# Reworking a minibinder against adenylate kinase isoenzyme 6 homolog

The starting design is a 70-residue minibinder that lays a helix and a strand against its target, a eukaryotic adenylate kinase isoenzyme 6 homolog.

Target sequence: MSARPPNILVTGTPGTGKTTTSQMVAEQAGLTYINVGDWVKQHELHSGYDEEHEALIIDEDKVVDALEDVVAAGGCLVDYHSCDFFPERWFDLVVVLQTDNTVLYERLERRGYPQAKITENVECEIMMVLLQEAHDSYDQDRV

Starting binder: MSPEQIRLAFALEVILQVLRELAERAERGEIDDDELPDGILITPNGSEIIARPDEDIERVLEEARRRFGL

Predicted structure:
């Protein structure tokens, strides 16, 4: 059985150093760096533009379809601020870069992000932590 | 360890060393504080390790290795 190099997801909101961290790790670990935001633009995998959030509307099914073959080869470091639509089987390791919610909120406000986008980013980070804690607690806690 | 586990251990070590290097650069004023995470959650295959801003990265690495069987 041939082993493939690991696939890693680095996620987290803007203002957590996600892109800088991801690029350095990919370079030092010899992994193929994939910025999903850039990938979406390069491959036209969006379905429109959300004027309220000043963001591209991502076609999640197309993104998954486009990345499937690259991820299957292994040795990828995927950099994206969202975490909820990627198949769990893709990644051997998920790294969530996080900040205290108050600090993150203030940091995003200083950068001028729209309020709806700020709320979404903070909620995504909290959801990732809660899902992982619930997963571990299910194995160990009695209710 | 399997070849996959060895490569995963290497990738984990690289991740933590990069985060340490970035923290040191920020202490020296070489990068903005806004480019540093305040904490890290590392979630390998059904295990969860959470690093807080005031935690020792070396301790987090040792715990991650123990939990992942690396």
């Amino acid at each position: 059985m041939s082993a493939r190099p690991p696939n890693i997801l680095v996620t987290g909101t803007p203002g957590t150093g996600k892109t800088t961290t991801s690029q350095m790790v990919a370079e030092q670990a010899g992994l193929t760096y994939i910025n999903v935001g850039d990938w979406v633009k390069q491959h036209e995998l969006h379905s429109g533009y959300d004027e309220e959030h000043e963001a591209l509307i991502i076609d999640e099914d197309k993104v998954v379809d486009a990345l499937e073959d690259v991820v299957a080869a292994g040795g990828c470091l995927v950099d994206y601020h969202s975490c909820d639509f990627f198949p769990e089987r893709w990644f051997d390791l998920v790294v969530v870069l996080q900040t205290d919610n108050t600090v993150l909120y203030e940091r995003l406000e200083r950068r001028g992000y729209p309020q709806a986008k700020i709320t979404e980013n903070v909620e995504c980070e909290i959801m990732m932590v809660l899902l992982q804690e619930a997963h571990d607690s299910y194995d160990q806690d009695r209710v | 360890m399997s070849p996959e586990q060895i490569r995963l251990a290497f990738a984990l070590e690289v991740i933590l060393q990069v985060l340490r290097e970035l923290a040191e650069r920020a202490e020296r004023g070489e990068i903005d504080d806004d480019e540093l995470p305040d904490g890290i959650l590392i979630t390998p295959n059904g295990s969860e390790i959470i690093a807080r801003p005031d935690e020792d990265i070396e301790r987090v690495l040792e715990e991650a290795r123990r939990r992942f069987g690396l």

The binder's first helix rests on the target helix spanning T21 to A29 and reaches target L93 and V95. Its first strand runs along the edge of the target's sheet, where binder G39, L41 and T43 make backbone hydrogen bonds to target Q98, V96 and V94, respectively.

Every structure and change in binding here comes from computation, with nothing measured. Each round mutates the template, meaning the best binder so far, and is judged against it.

## Round 1: L41→E and G46→M

Binder L41 lies against target V96 and Q132, while G46 grazes target D136. Per the model, binding moves downward, so the template stays. The variant has no reliable pose, though a charge may be unwelcome where leucine covered a valine.

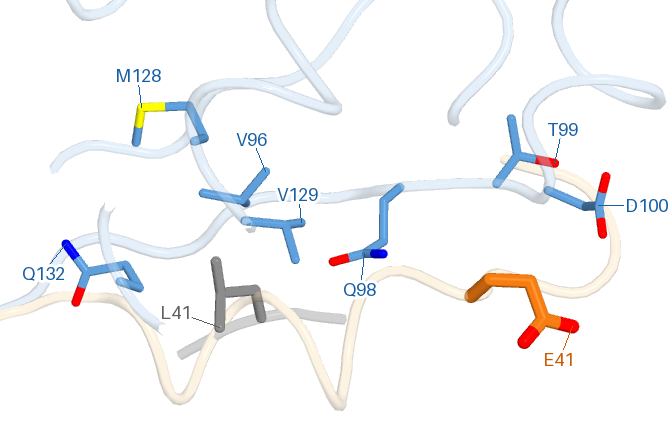
L41→E overlaid on the earlier pose near target V96 and Q132, with the old side chain gray, the new one orange and target residues blue. Dashes in these pictures mark polar contacts in a single prediction; a bond that most other predictions lack is treated as absent in the text.

## Round 2: A11→S and N45→S

Binder A11 brushes target I8, and loop residue N45 brushes target F91 and D92. In a word, the prediction is better, and this becomes the template.

In a shifted pose, S45 hydrogen-bonds to the backbone of target F91 and D92, while S11 makes only light contact. A compact polar residue may seat the loop better, though either serine could be responsible.

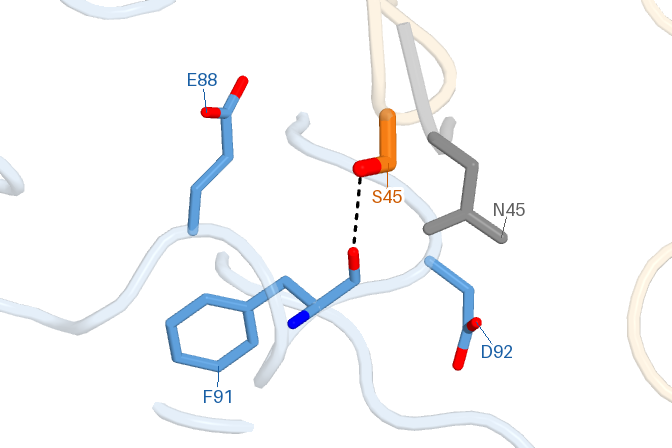
N45→S beside target F91 and D92, with the old binder overlaid on the new pose.

## Round 3: R7→Y and L41→A

Binder R7 rests on target P5 and P6, and L41 on target V96. The predicted effect on binding is negative, and both mutations are dropped.

Y7 keeps the proline contacts and adds target R4. A41 retains its backbone bond but no longer covers target V96, a plausible cost of shortening the side chain.

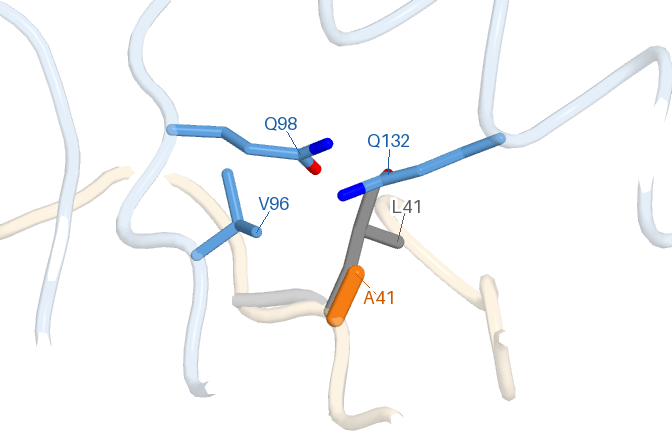
L41→A near target V96 and Q132, shown in the new pose.

## Round 4: I40→F, L41→M and P44→I

Binder I40 contacts target V95 and L97, L41 contacts target V96, and P44 skims target D92 and L93. Under these mutations, computed affinity moves downward, leaving the template unchanged.

M41 reaches target Q132 and I44 settles on target L93, but F40 loses target V95, and binder S45 loses its bond to target F91. The added bulk may unseat the strand and loop.

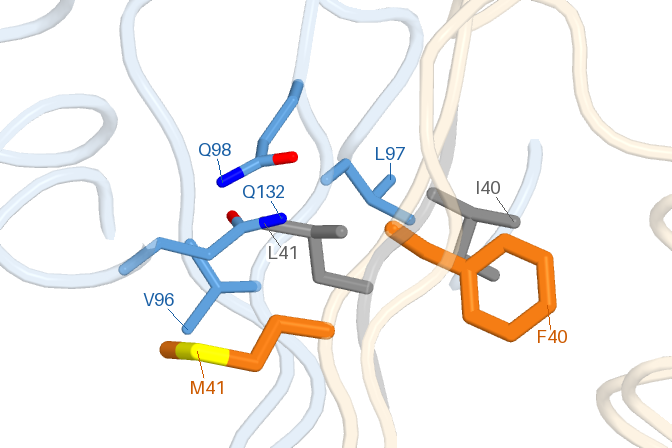
L41→M and I40→F near target V96, L97 and Q132, shown in the new pose.

## Round 5: G39→Q and A51→L

Binder G39 pairs with the backbone of target Q98, while A51 has no lasting target contact. With these mutations present, modelled binding appears greatly diminished, and neither is kept.

Q39 preserves the pairing and leans on target Q98, and L51 stays off the interface. The pose moves and binder S45 loses contacts, but that hardly explains so large a drop.

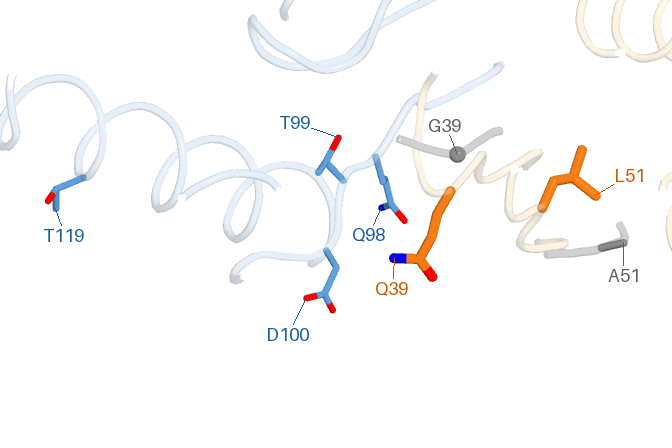
G39→Q and A51→L, with target Q98, T99 and D100.

## Round 6: E35→N and I42→Q

Binder E35 grazes target T16 and G17, and I42 sits on target L93 and V95. Following these mutations, the binder is predicted to bind more weakly, so the template stands.

The strand changes partners: binder Q42 now pairs with target V94, and binder I40 with target V96. Polar glutamine leaves the greasy patch that isoleucine covered, which probably contributes to the loss.

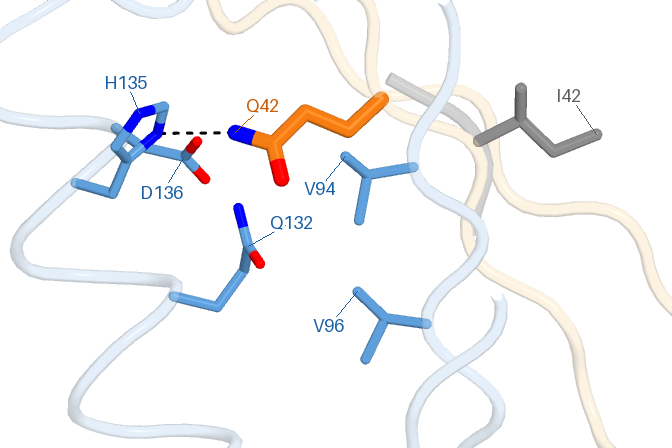
I42→Q near target V94, V96 and Q132, shown in the new pose.

## Round 7: E35→N, D38→L and S45→H

Binder E35 skims target T16 and G17, D38 lies by target T99 and the like-charged D100, and S45 bonds to target F91 and D92. The model puts binding below the template's, and the set is discarded.

N35 hydrogen-bonds to target R111 and L38 reaches target V103, but H45 gives up serine's bonds. That loss may outweigh relieving the charge repulsion.

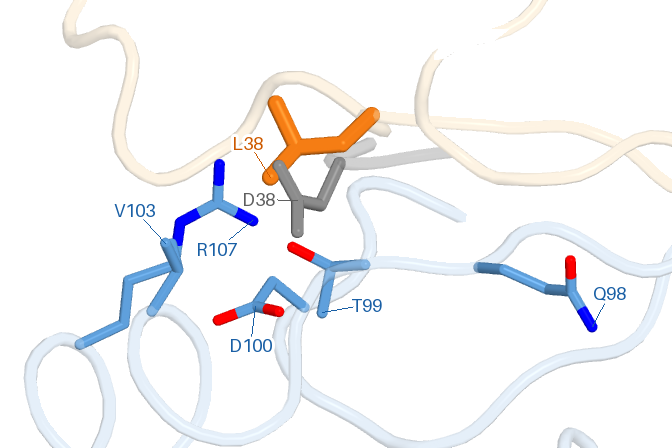
D38→L near target T99, D100 and V103, shown in the new pose.

## Round 8: V18→R, E21→W and S45→Y

Binder V18 nestles among target T21, M24 and V25, E21 brushes target M24, and S45 holds target F91 and D92. In short, the prediction is far worse, and nothing carries forward.

No dependable pose emerges. All the replacements are larger, and arginine brings charge to a mostly nonpolar contact, so crowding and charge burial are reasonable suspects.

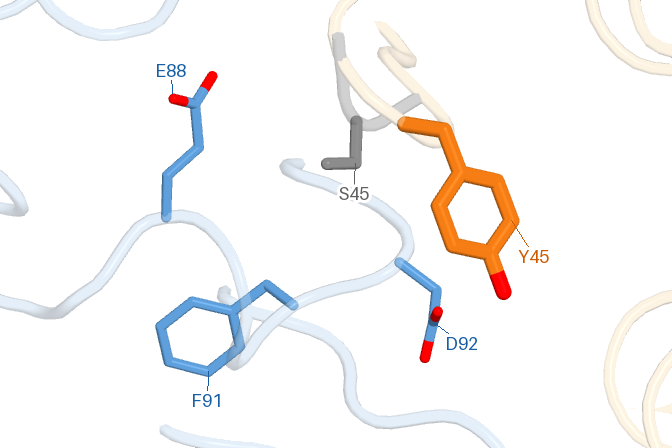
S45→Y overlaid on the earlier pose beside target F91 and D92.

## Round 9: I15→L, L19→F and E21→D

Binder I15 touches target V25, while L19 and E21 just reach target T21 and M24, respectively. The computed effect is negative, so the template is retained.

L15 adds target V95, but binder I40 loses it, and neither F19 nor D21 holds a contact. The reshaped helix may gain packing at the strand's expense.

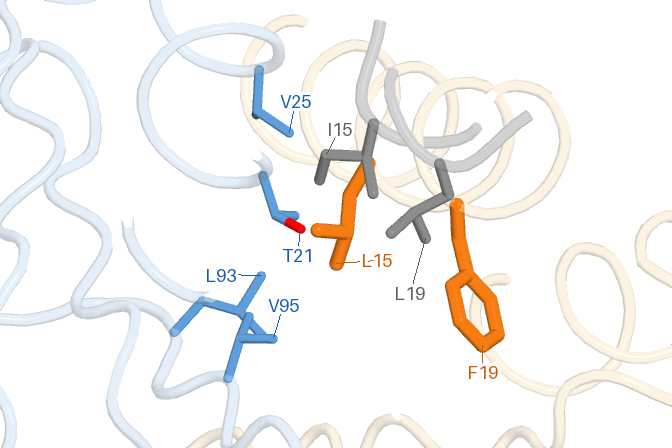
I15→L and L19→F, with target T21, V25 and V95.

## Round 10: I40→V and L41→M

Binder I40 spans target V95 and L97, and L41 covers target V96. Under this pair, predicted affinity falls, and the pair is set aside.

M41 adds target Q132, while V40 loses target V95. Round 4 showed the same trade with phenylalanine, suggesting that isoleucine fits best here, although both variants also carry M41.

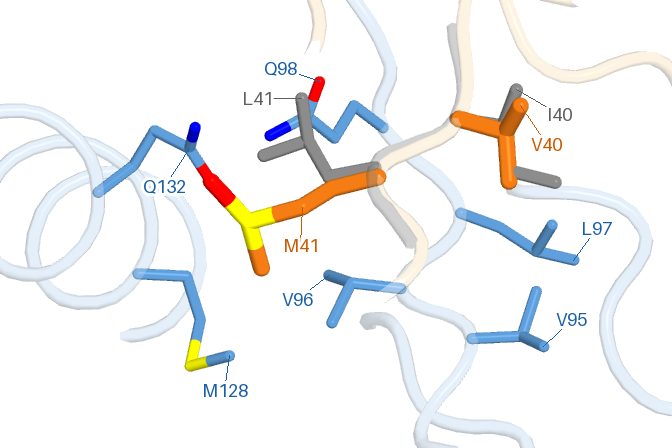
L41→M and I40→V near target V95, L97 and Q132, shown in the new pose.

## Round 11: I15→T and E35→D

Binder I15 leans on target V25, and E35 lightly meets target T16 and G17. In the presence of these mutations, modelled binding appears enhanced, giving a new template.

T15 contacts target V95, and salt bridges join binder D35 to target R107 and binder R7 to target D92. The strand also slips by a residue, changing its register: binder I40 and I42 pair with target V96 and V94, and binder L41 now faces target L93 and V95. A smaller residue 15 may make room for this arrangement. Similar pairing accompanied a loss in round 6, so register alone seems insufficient.

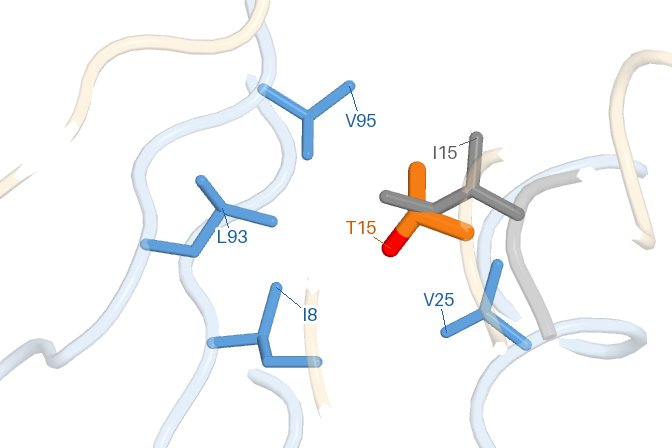
I15→T among target V25, L93 and V95, shown in the new pose.

## Round 12: S11→A, T15→I and S45→N

Binder S11 now sits against target I8 and L93, T15 meets target V95, and S45 has no stable partner. Following these reversions, the binder is expected to bind far more weakly, and they are rejected.

I15 returns to target V25, A11 only grazes target I8, and N45 bonds to target D92. The strand slides back, consistent with isoleucine obstructing the newer register. Only D35 distinguishes this binder from the start, so it cannot sustain the gains alone.

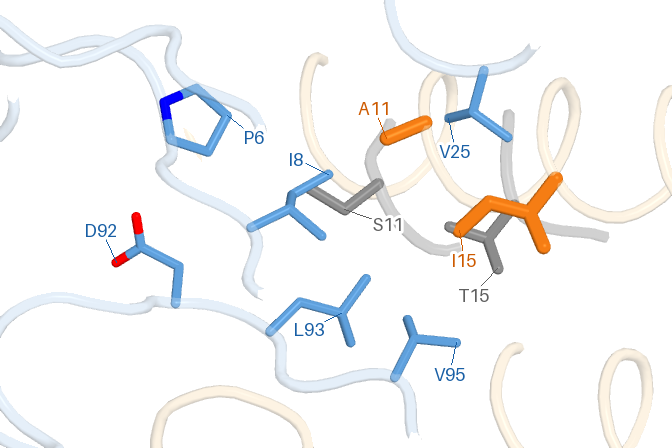
T15→I and S11→A, with target I8, V25, L93 and V95.

## Round 13: F10→W, Q17→I and L41→I

Binder F10 bridges target P6 and A29, Q17 skims target Q28, and L41 covers target L93 and V95. Per the model, binding drops steeply, so the template holds.

W10 and I41 make only glancing contacts, and I17 makes no steady one. Shape seems to matter, since the replacements at 10 and 41 are still hydrophobic.

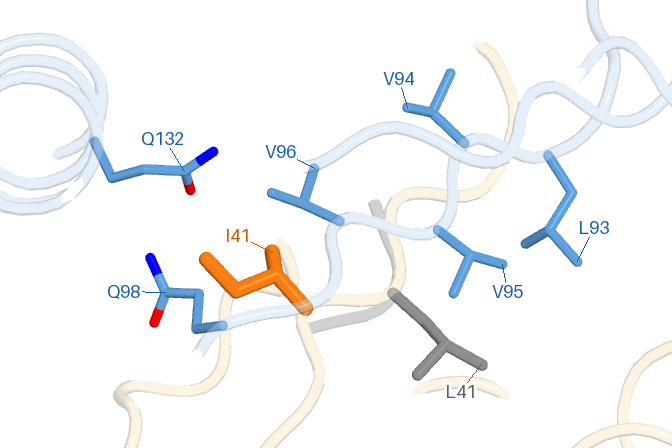
L41→I beside target L93, V94 and V95.

## Round 14: L41→Q and E48→D

Binder L41 rests on target L93 and V95, while E48 brushes target H135. The one-word summary of the prediction is worse, and neither mutation stays.

The strand resumes its original register, with Q41 hydrogen-bonding to target V96 and Q98. Those bonds may not repay the lost nonpolar packing, and D48 sits near a like charge, target D136.

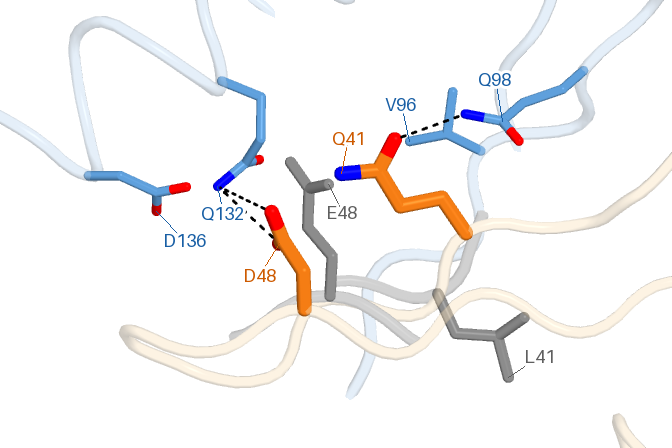
L41→Q and E48→D near target V96, Q98 and D136, shown in the new pose.

## Round 15: S11→Y and V14→I

Binder S11 tucks against target I8 and L93, and V14 against target V25, Q28 and A29. The modelled effect is strongly negative, and the template remains.

I14 keeps the same partners, while Y11 spreads across target P6, I8, A29 and L31. The pose shifts and binder R7 leaves target D92, suggesting that the extra bulk displaces the helix.

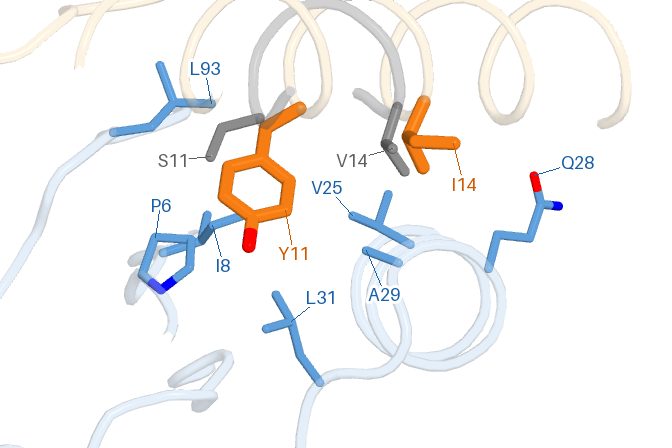
S11→Y and V14→I, with target I8, V25, A29 and L31.

## Round 16: L41→F and P44→M

Binder L41 lies on target L93 and V95, and P44 on target D92. Under these mutations, computed affinity moves sharply downward, so both are dropped.

F41 pairs with target V96, as in the old register, M44 moves to target L93, and binder R7 again leaves target D92. The ring may not fit the space leucine occupied.

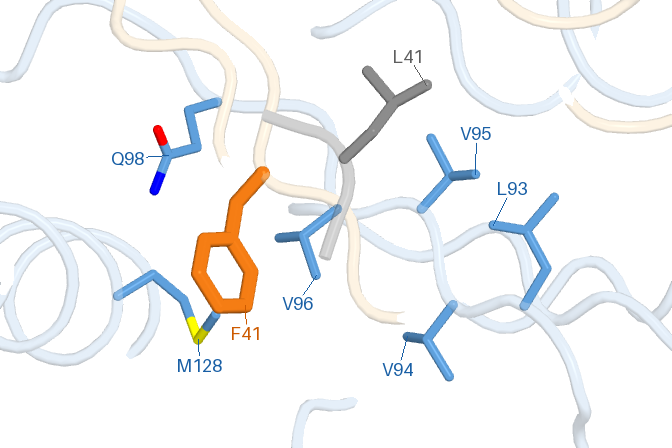
L41→F near target L93, V95 and V96.

## Round 17: R7→Y and L41→A

This pair returns on a different template, where binder R7 forms a salt bridge with target D92 and L41 covers target L93 and V95. In its presence, predicted binding appears much diminished, and it is discarded.

There is no trustworthy pose to inspect. The penalty exceeds that of round 3, perhaps because these residues now contribute more.

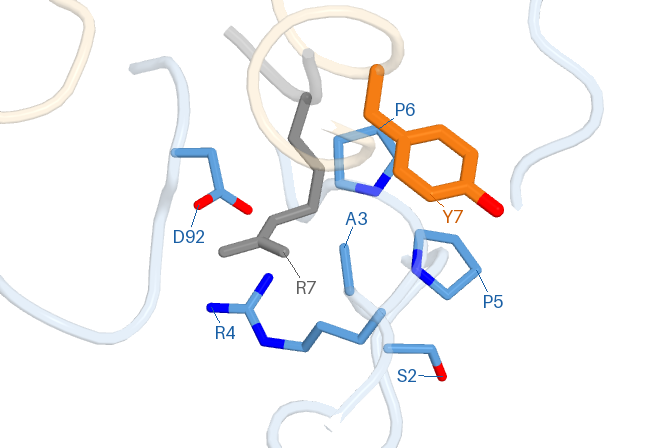
R7→Y near target R4, P6 and D92.

## Round 18: T15→V, G39→M and I50→V

Binder T15 touches target V95, G39 grazes target V96 and L97, and I50 has no persistent contact. Following these mutations, the binder is predicted to bind more strongly, and all are kept.

V15 contacts target V25, L93 and V95, M39 covers target V95 and L97, and V50 stays off the interface. Valine is a nonpolar match for threonine's size, and methionine adds packing that glycine cannot. Both plausibly help, though neither is tested alone.

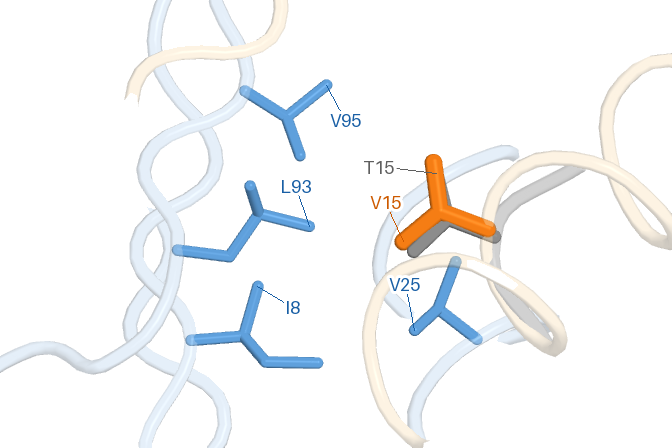
T15→V among target I8, V25, L93 and V95.

## The resulting design

The round 18 design is the best overall, with a confidently modelled interface and far better predicted binding than the start. It carries A11→S, I15→V, E35→D, G39→M, N45→S and I50→V.

Final binder: MSPEQIRLAFSLEVVLQVLRELAERAERGEIDDDDLPDMILITPSGSEIVARPDEDIERVLEEARRRFGL

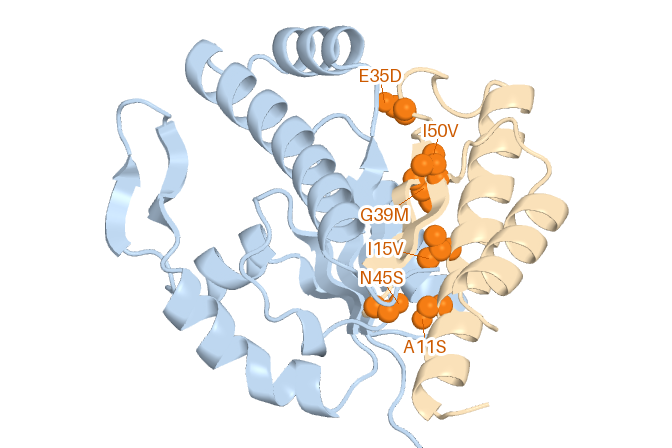
The final complex, with the target pale blue, the binder pale orange and side chains that differ from the start as orange spheres.

## What this target wants

The predictions favor a strand that pairs binder positions 38, 40 and 42 with the backbone of target Q98, V96 and V94. Between them, binder M39 and L41 cover target V95 and L97 with aliphatic side chains. Every variant replacing L41 fares worse, though each also carries other mutations.

On the binder helix, the model prefers compact residues: serine at 11 and valines at 14, 15 and 18, facing the nonpolar surface around target I8, V25 and L93. Binder F10 and L22 extend that packing, and arginine at 7 supplies a salt bridge to target D92.

The predictions argue against bulky residues at binder positions 11 and 18, polar or charged replacements for L41, and extra contacts that come at the cost of displacing the helix or strand.